User: The target is tRNA 5-hydroxyuridine methyltransferase.

Target sequence: MELIPAAVEAFSEKYTSPESGVLYNLNRETHLKVELPHMLSGHVQGQFLRMISYMIRPRRILELGTFTGYSAICLAAGLTDDGVLHTADVNEELETLCRQYFEEAGYSDKIKMHIGKATDIIAQLDEEFDLIFIDADKAGYVHYYDQVWEKLKPGGFILADNVLYHGQVVLPESEQGSQAKAMIRFCEKVLADDRAEQVLLTIRDGVLMIRKK

Starting binder: RTYNLTPLERRDVQDLASDFGQHLRLNAGSDMDEEFYEVLELYVEHAELDKGTELYEAFVELAEERHERRRR

This is the structural model for those sequences.
């Protein structure tokens, strides 16, 4: 289901700064060569992530769900001079593609790619993060949220992607799949968390922006 | 096996099993079976599947098929 009318979506794309050459090429290569290319963040959401990164000027970013590395490149834009972005994925199939584009974007020294279970990688990282992007398996969202909380700086942010799950969250309950119901439960968990404040943004498939008080 | 699933339930279990398969590591090594059962339990809880229902059994069947493919 399209979350906004196509003409409105086209208007926002028209008036959003274009992708860099590297991001444009990565977007195109993803759509030509990769299974499930719709998982890529894309132009408008990518520029949104890039703008959030510039606003925060993070020294440490954690991303759960690397995919082709598109969002990692966007998020890295606002890193401080000594900043590092850690990105994690279980699937090594796209590692070479990711490292190629990280290098082309000038981020070889700033983006650290980890292959393995997100829970293990989170546990191994002895860092405190300014910004965390959750864009991995939906089944893990509650667990990842709980696990990363101790590693998030007070005043830091978590962005959780896909919380509208193709718009199924607003359908009658009898028309919702288990993934959409799980995203509703995740959103309710965060809303009930006194340690957090949040806003749900209707960008692409929904982003829940969460601030640690 | 054939399950009495509605079209929505069939789509849901396929969607869930696809997501499950992407969460399994391609190179699981000696811990492959333990990983499978850990991830399976996570997804059963995540989707609130009731053990003994046809929806649960259909999901488990698809998950087992993915596990067998990666085991060879």
């Amino acid at each position: 289901m399209e979350l906004i009318p196509a003409a409105v979506e086209a208007f926002s794309e028209k008036y959003t700064s274009p992708e860099s050459g590297v991001l444009y090429n990565l977007n195109r290569e993803t759509h030509l060569k990769v299974e499930l290319p719709h998982m890529l963040s894309g132009h408008v959401q990518g520029q949104f992530l890039r703008m959030i990164s510039y606003m925060i000027r993070p020294r440490r970013i954690l991303e759960l769900g690397t995919f082709t590395g598109y969002s990692a490149i966007c998020l890295a834009a606002g890193l401080t001079d000594d900043g590092v972005l850690h990105t994690a994925d279980v699937n090594e199939e796209l590692e070479t593609l990711c490292r190629q584009y990280f290098e082309e974007a000038g981020y070889s020294d700033k983006i650290k790619m980890h292959i393995g279970k997100a829970t293990d990688i989170i546990a191994q990282l002895d860092e405190e993060f300014d910004l965390i992007f959750i864009d991995a398996d939906k089944a893990g969202y509650v667990h990842y949220y709980d696990q990363v909380w101790e590693k998030l700086k007070p005043g830091g942010f978590i962005l959780a992607d896909n919380v509208l799950y193709h718009g199924q969250v607003v359908l009658p309950e009898s028309e919702q799949g288990s993934q959409a119901k799980a995203m509703i439960r995740f959103c309710e968990k965060v809303l009930a968390d006194d340690r957090a404040e949040q806003v749900l943004l209707t960008i692409r498939d929904g982003v829940l922006m969460i601030r640690k008080k | 096996r054939t399950y009495n699933l509605t079209p929505l339930e069939r789509r849901d279990v396929q969607d869930l099993a696809s997501d499950f398969g992407q969460h399994l590591r391609l190179n699981a090594g000696s811990d492959m079976d333990e990983e499978f059962y850990e991830v399976l339990e996570l997804y059963v809880e995540h989707a609130e599947l009731d053990k003994g229902t046809e929806l649960y059994e259909a999901f488990v069947e698809l998950a087992e098929e993915r596990h067998e493919r990666r085991r060879r």

Advisor: Every structure and every effect on binding here is a computed prediction, not a measurement.

User: Were the binder to carry D12→N, how would it fare against the target?

Advisor: It is predicted to do worse, so the starting design remains the running best. D12, in the binder's first helix, rests against the target's G177 and hydrogen-bonds to S178, including its backbone. With asparagine, no reliable pose emerges. The shape is similar, so the lost charge or hydrogen-bond acceptor probably matters.

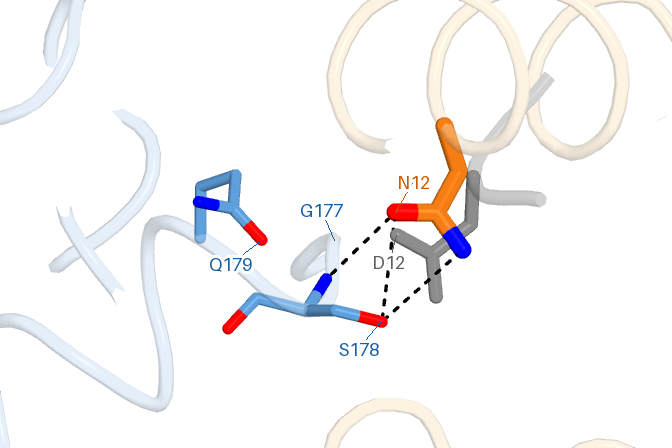
D12→N near the target's G177, S178 and Q179, with the old side chain gray, the new one orange and target residues blue. Only one of the repeated predictions is pictured each time, with dashes for its possible hydrogen bonds; the discussion ignores those that don't recur across predictions.

User: With H46→Y, would the binder hold the target more firmly?

Advisor: Yes, more firmly in the prediction, and this becomes the running best. H46, in the second helix, lies against the target's K138, A139 and A182 and hydrogen-bonds to Q179 and R185. Tyrosine keeps the Q179 bond and rests on A139 and S178. The binder shifts, and its Q22 gains a hydrogen bond to the target's D89, so the benefit may extend beyond the larger ring itself.

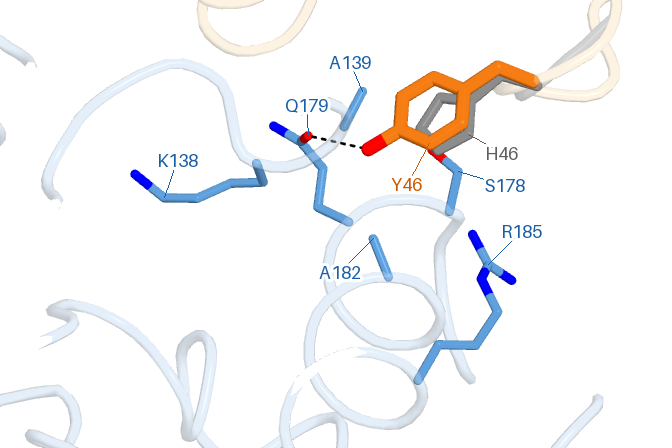
H46→Y, with the old binder laid onto the new pose, near the target's A139, S178 and Q179.

User: Does R25→S tend to improve or spoil binding?

Advisor: It is predicted to spoil it, so it is dropped. The binder's R25, in the first helix, forms a salt bridge with the target's D89 and leans on N91. Short, neutral serine only grazes N91, and the binder's Q22 also loses D89. That acidic spot seems to suit a long, positive side chain.

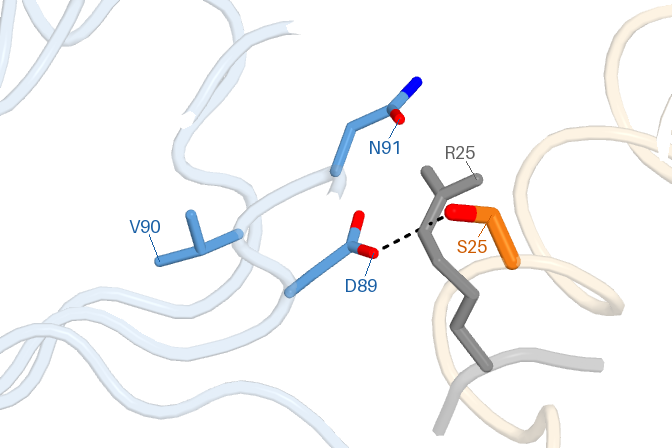
R25→S beside the target's D89, V90 and N91.

User: True or false: relative to the running best, Q14→M/H23→R would favor binding.

Advisor: False; predicted binding is far worse, and neither change stays. In the first helix, Q14 brushes the target's L36, while H23 sits against and hydrogen-bonds to its D137. Arginine might seem a natural partner for aspartate, but the variant has no dependable pose, and the two changes' effects cannot be separated.

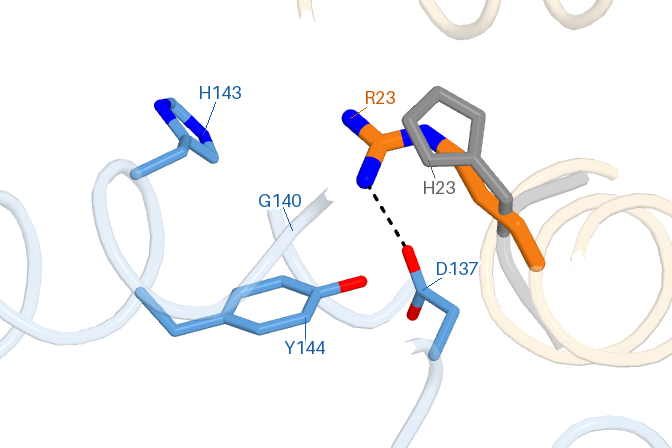
H23→R near the target's D137, H143 and Y144.

User: How would a binder carrying R66→E/R69→Y fare?

Advisor: Likely better, by the prediction, and both changes join the running best. In the third helix, R66 skims the target's E35 and L36, whereas glutamate makes no lasting contact. Tyrosine keeps R69's packing against the target's E93 but gives up the salt bridge. A new one links the binder's D31 to the target's K117, which may compensate, though neither change can be credited alone.

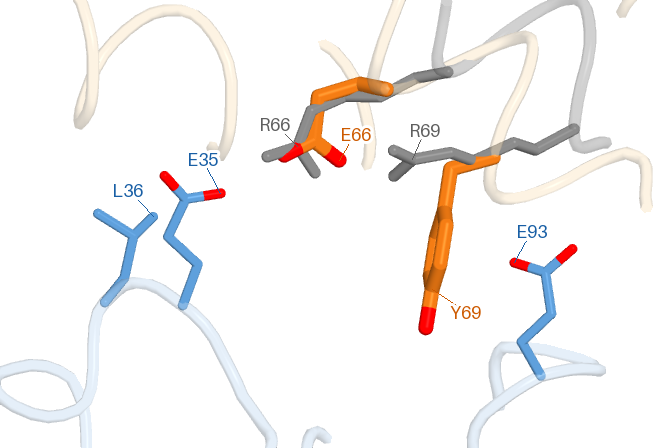
R66→E/R69→Y near the target's E35, L36 and E93.

User: Would D15→R give a firmer hold?

Advisor: No, the modelled hold is far weaker, and D15 stays. This first-helix aspartate hydrogen-bonds to the target's H38 and Y165. Arginine leaves the binder without a credible pose, probably because a long hydrogen-bond donor cannot replace a compact acceptor.

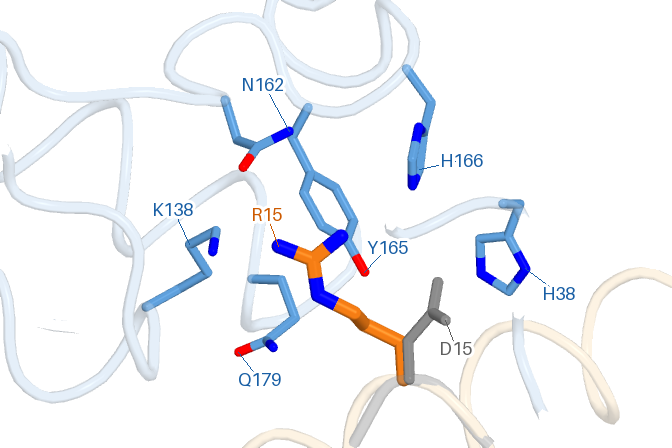
D15→R, laid onto the earlier pose, near the target's H38, K138 and Y165.

User: Does D12→N/D19→S help or harm binding?

Advisor: It is expected to harm it greatly, so both are discarded. The binder's D12 now only brushes the target's Q168, but D19, further along the first helix, hydrogen-bonds to the target's Q179 and K138 backbone. Serine removes a like charge near the target's D137, yet no trustworthy pose results. D12→N already lost on its own, so serine's share is unclear.

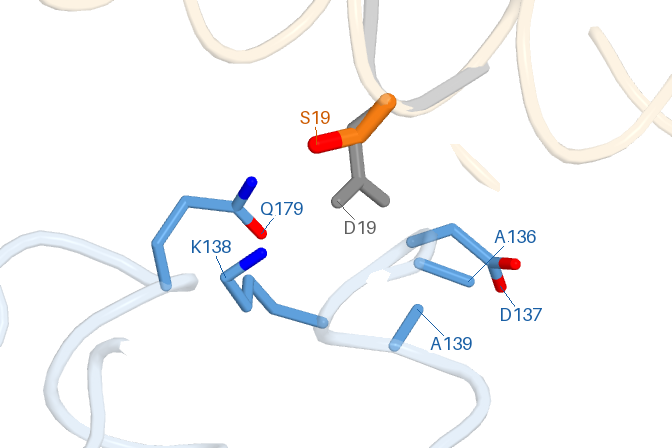
D19→S, laid onto the earlier pose, near the target's D137, K138 and Q179.

User: True or false: R70→Q would favor binding.

Advisor: False; predicted binding is about the same, and R70 stays. This third-helix arginine just reaches the target's N91, and glutamine just reaches its E92, so there seems little to gain or lose.

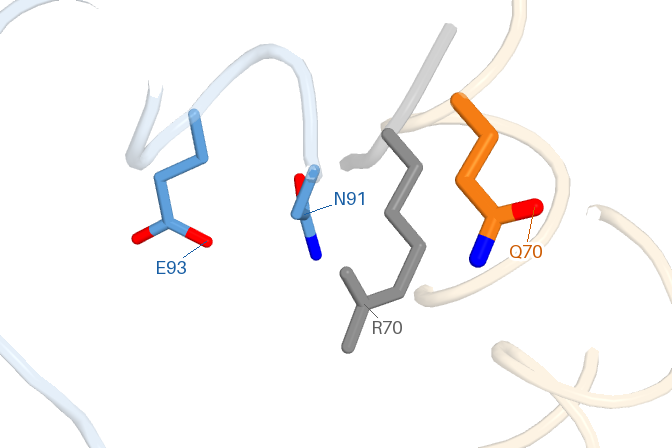
R70→Q near the target's N91 and E93.

User: Were the binder to carry R11→Y, how would it compare with the running best?

Advisor: It is predicted to do far worse and is set aside. R11, in the first helix, lies against the target's H166 and hydrogen-bonds to it. The stiffer tyrosine only grazes H166 and Q168. The binder shifts, and its D15 loses the bond to the target's H38. New contacts form elsewhere, so the size of the drop is not fully explained.

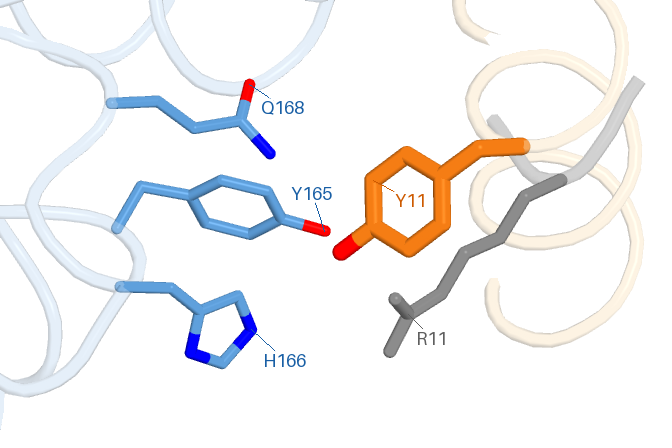
R11→Y, with the old binder laid onto the new pose, near the target's Y165, H166 and Q168.

User: Would the binder hold on more firmly with Q14→L/D15→F?

Advisor: No, far less firmly in the prediction, so neither is kept. The binder's Q14 rests on the target's L36, a plausible partner for leucine, but phenylalanine cannot make D15's hydrogen bonds to the target's H38 and Y165. No convincing pose remains. That fits the loss with D15→R, though leucine may contribute.

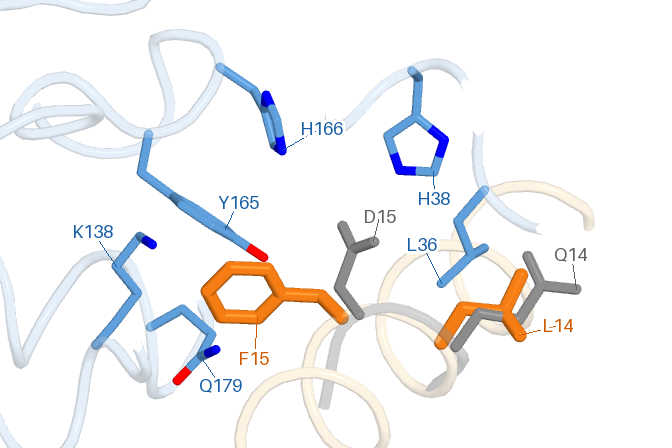
Q14→L/D15→F, laid onto the earlier pose, near the target's L36, H38 and Y165.

User: Does R25→M improve or spoil binding?

Advisor: It is predicted to spoil it, and R25 stays. Methionine is long enough to keep contact with the target's N91 but cannot form the salt bridge to D89. Together with the serine result, this suggests that reach without charge is not enough.

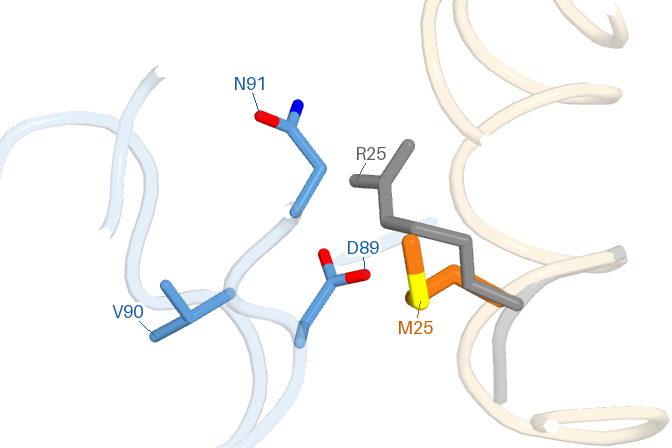
R25→M beside the target's D89, V90 and N91.

User: True or false: D19→Y/R25→K would favor binding.

Advisor: False; it strongly disfavors predicted binding, and both are dropped. No reliable pose is found. Lysine keeps the positive charge facing the target's D89, though with different geometry. Tyrosine puts a bulky ring where the binder's D19 meets the target's K138 backbone and Q179. Crowding is plausible, but either change could be responsible.

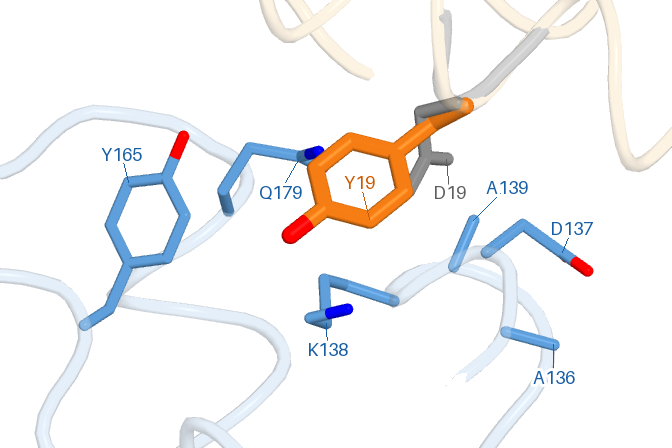
D19→Y, laid onto the earlier pose, near the target's D137, K138 and Q179.

User: How would the binder fare with H23→F?

Advisor: Far better, according to the prediction, making this the running best. Phenylalanine gives up histidine's hydrogen bond to the target's D137 but still lies against it. The binder shifts: L8 meets the target's E175, and D12 regains G177 and the S178 backbone, while R11, Q14 and D15 lose contacts with the target's H166, L36 and H38. A nonpolar ring may seat the first helix better, making that hydrogen bond dispensable.

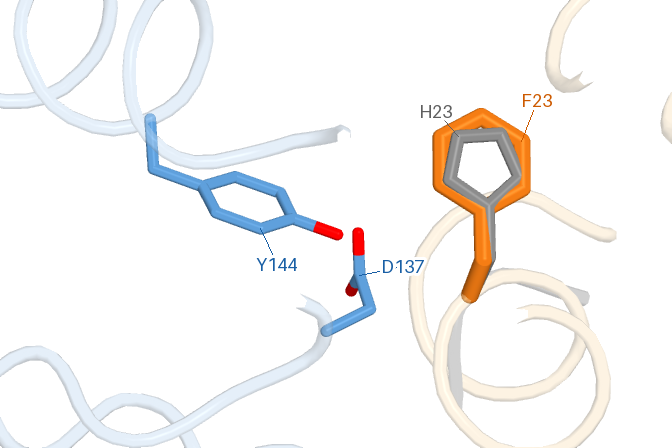
H23→F beside the target's D137 and Y144.

User: Would L8→R/F23→H make the hold firmer?

Advisor: No, it is predicted to be far weaker, so L8 and F23 remain. L8, early in the first helix, rests on the target's E175 and Q176, and the variant has no dependable pose. Histidine undoes the previous gain, but the earlier H23 design did have a pose, so arginine probably adds harm despite the nearby glutamate.

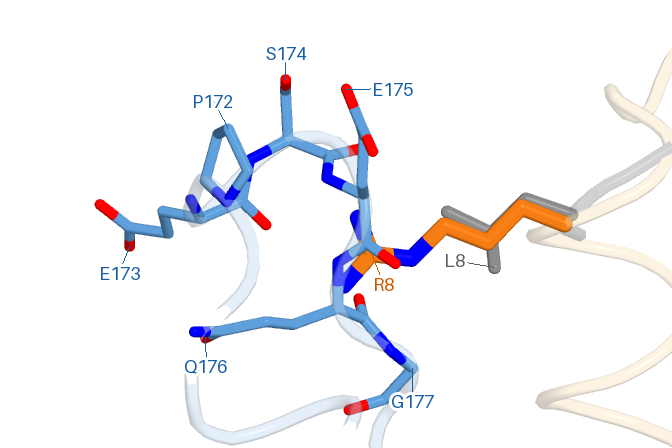
L8→R, laid onto the earlier pose, near the target's E175, Q176 and G177.

User: Does L16→Y tend to help or harm binding?

Advisor: It is expected to do considerable harm and is not kept. Both side chains reach from the first helix to the target's S178. With tyrosine, however, the binder's Q22 loses its hydrogen bonds to the target's D89 and D137, and Y46 leaves the target's A139. The extra bulk may disturb how both helices sit.

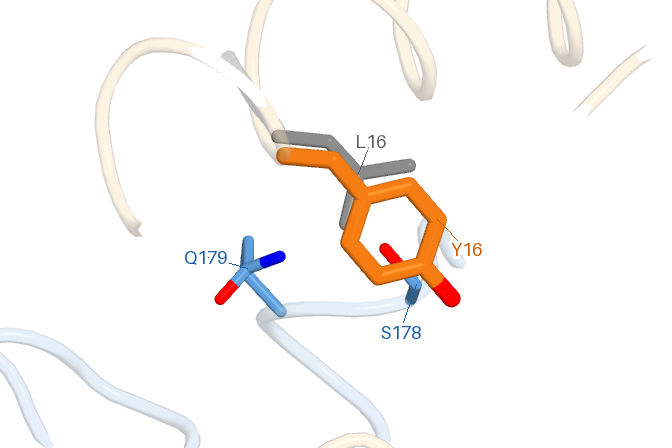
L16→Y beside the target's S178 and Q179.

User: True or false: F23→N/E48→V would favor binding.

Advisor: False; computed binding is far worse, and neither carries forward. Asparagine restores a hydrogen bond to the target's D137 but removes the ring. Valine, in the loop after the second helix, loses E48's salt bridge to the target's R185 and makes no stable contact. Either loss could matter, and the restored bond does not make up for them.

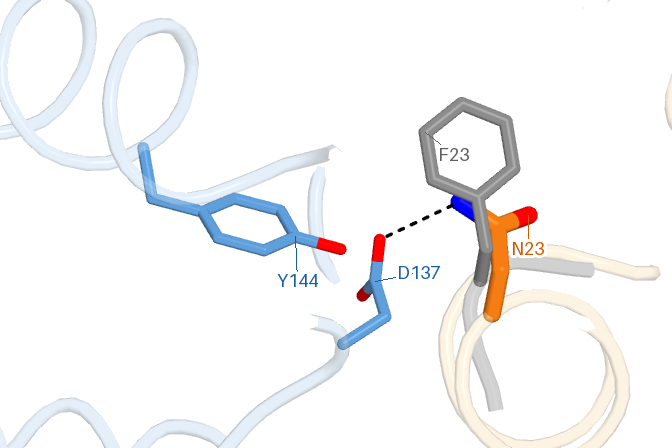
F23→N beside the target's D137 and Y144.

User: Were the binder to carry D19→N, how would it fare?

Advisor: It is predicted to do worse, so D19 stays. Asparagine removes the like charge beside the target's D137, keeps the hydrogen bond to the K138 backbone and adds one to Q179. But it loses the bond to the A139 backbone. Aspartate can accept hydrogen bonds through both oxygens, which may outweigh the repulsion.

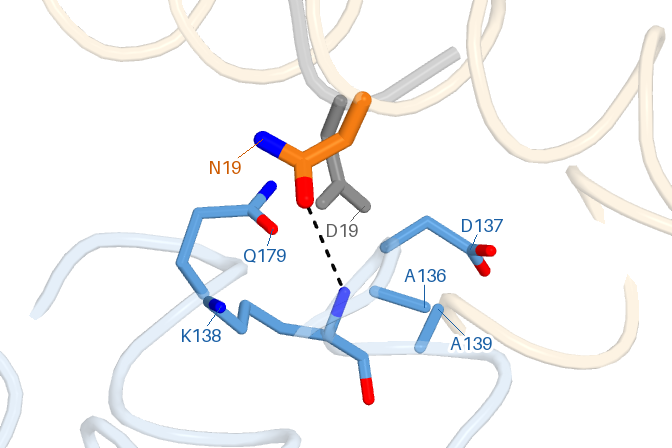
D19→N near the target's D137, K138, A139 and Q179.

User: With D12→Y, would the binder hold on more firmly?

Advisor: No, far less firmly in the prediction, and the running best stands. The binder's D12 nestles against the target's G177 and hydrogen-bonds to S178. Tyrosine yields no credible pose. Since asparagine also lost, the site seems to need a carboxylate as well as a small side chain.

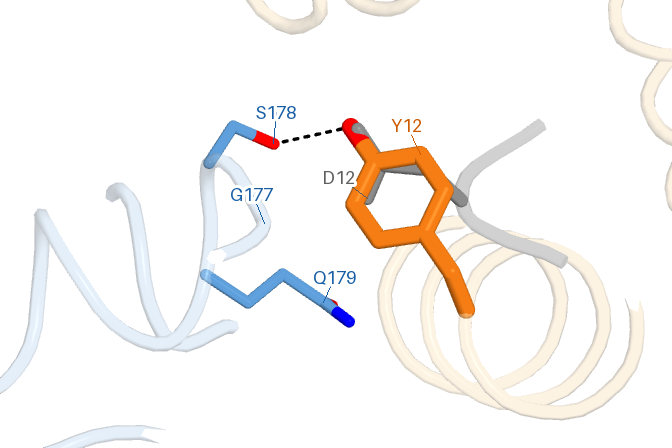
D12→Y near the target's G177, S178 and Q179.

User: Which design is best overall, and what does this target want from a binder?

Advisor: The best carries H23→F/H46→Y/R66→E/R69→Y. It is predicted to bind far better than the starting design, with a confidently modelled interface.

Final binder: RTYNLTPLERRDVQDLASDFGQFLRLNAGSDMDEEFYEVLELYVEYAELDKGTELYEAFVELAEEEHEYRRR

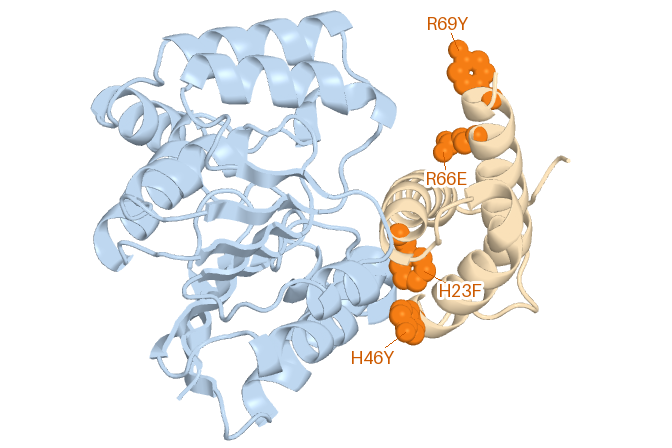
The whole final complex, with the target pale blue, the binder pale orange and side chains that differ from the start as orange spheres.

The predictions favor an interface carried mainly by the binder's first helix. It needs compact acidic side chains: D12 for the target's S178, D15 for Y165, and D19 for the K138 and A139 backbone. Arginine suits position 25, opposite the target's D89, and beats tyrosine at 11. Leucine suits 8 and 16, near the target's E175 and S178, and phenylalanine suits 23, against its D137. The binder's Q22, L26 and N27 add contacts around the target's D89, A118 and Y144, though they are never varied.

Beyond that helix, the predictions favor tyrosine at 46, against the target's A139 and H143, in a design where the binder's E48 pairs with the target's R185 and the binder's E35 with the target's K117. The binder's E66 and Y69 are supported only as a pair, and its position 70 tolerates glutamine.

The predictions argue against neutralizing the binder's D12, D19 or R25, putting arginine at 15, or placing tyrosine at 11, 12 or 16. They also caution against judging a contact alone: here, giving up a hydrogen bond can pay, and relieving an apparent charge clash can cost.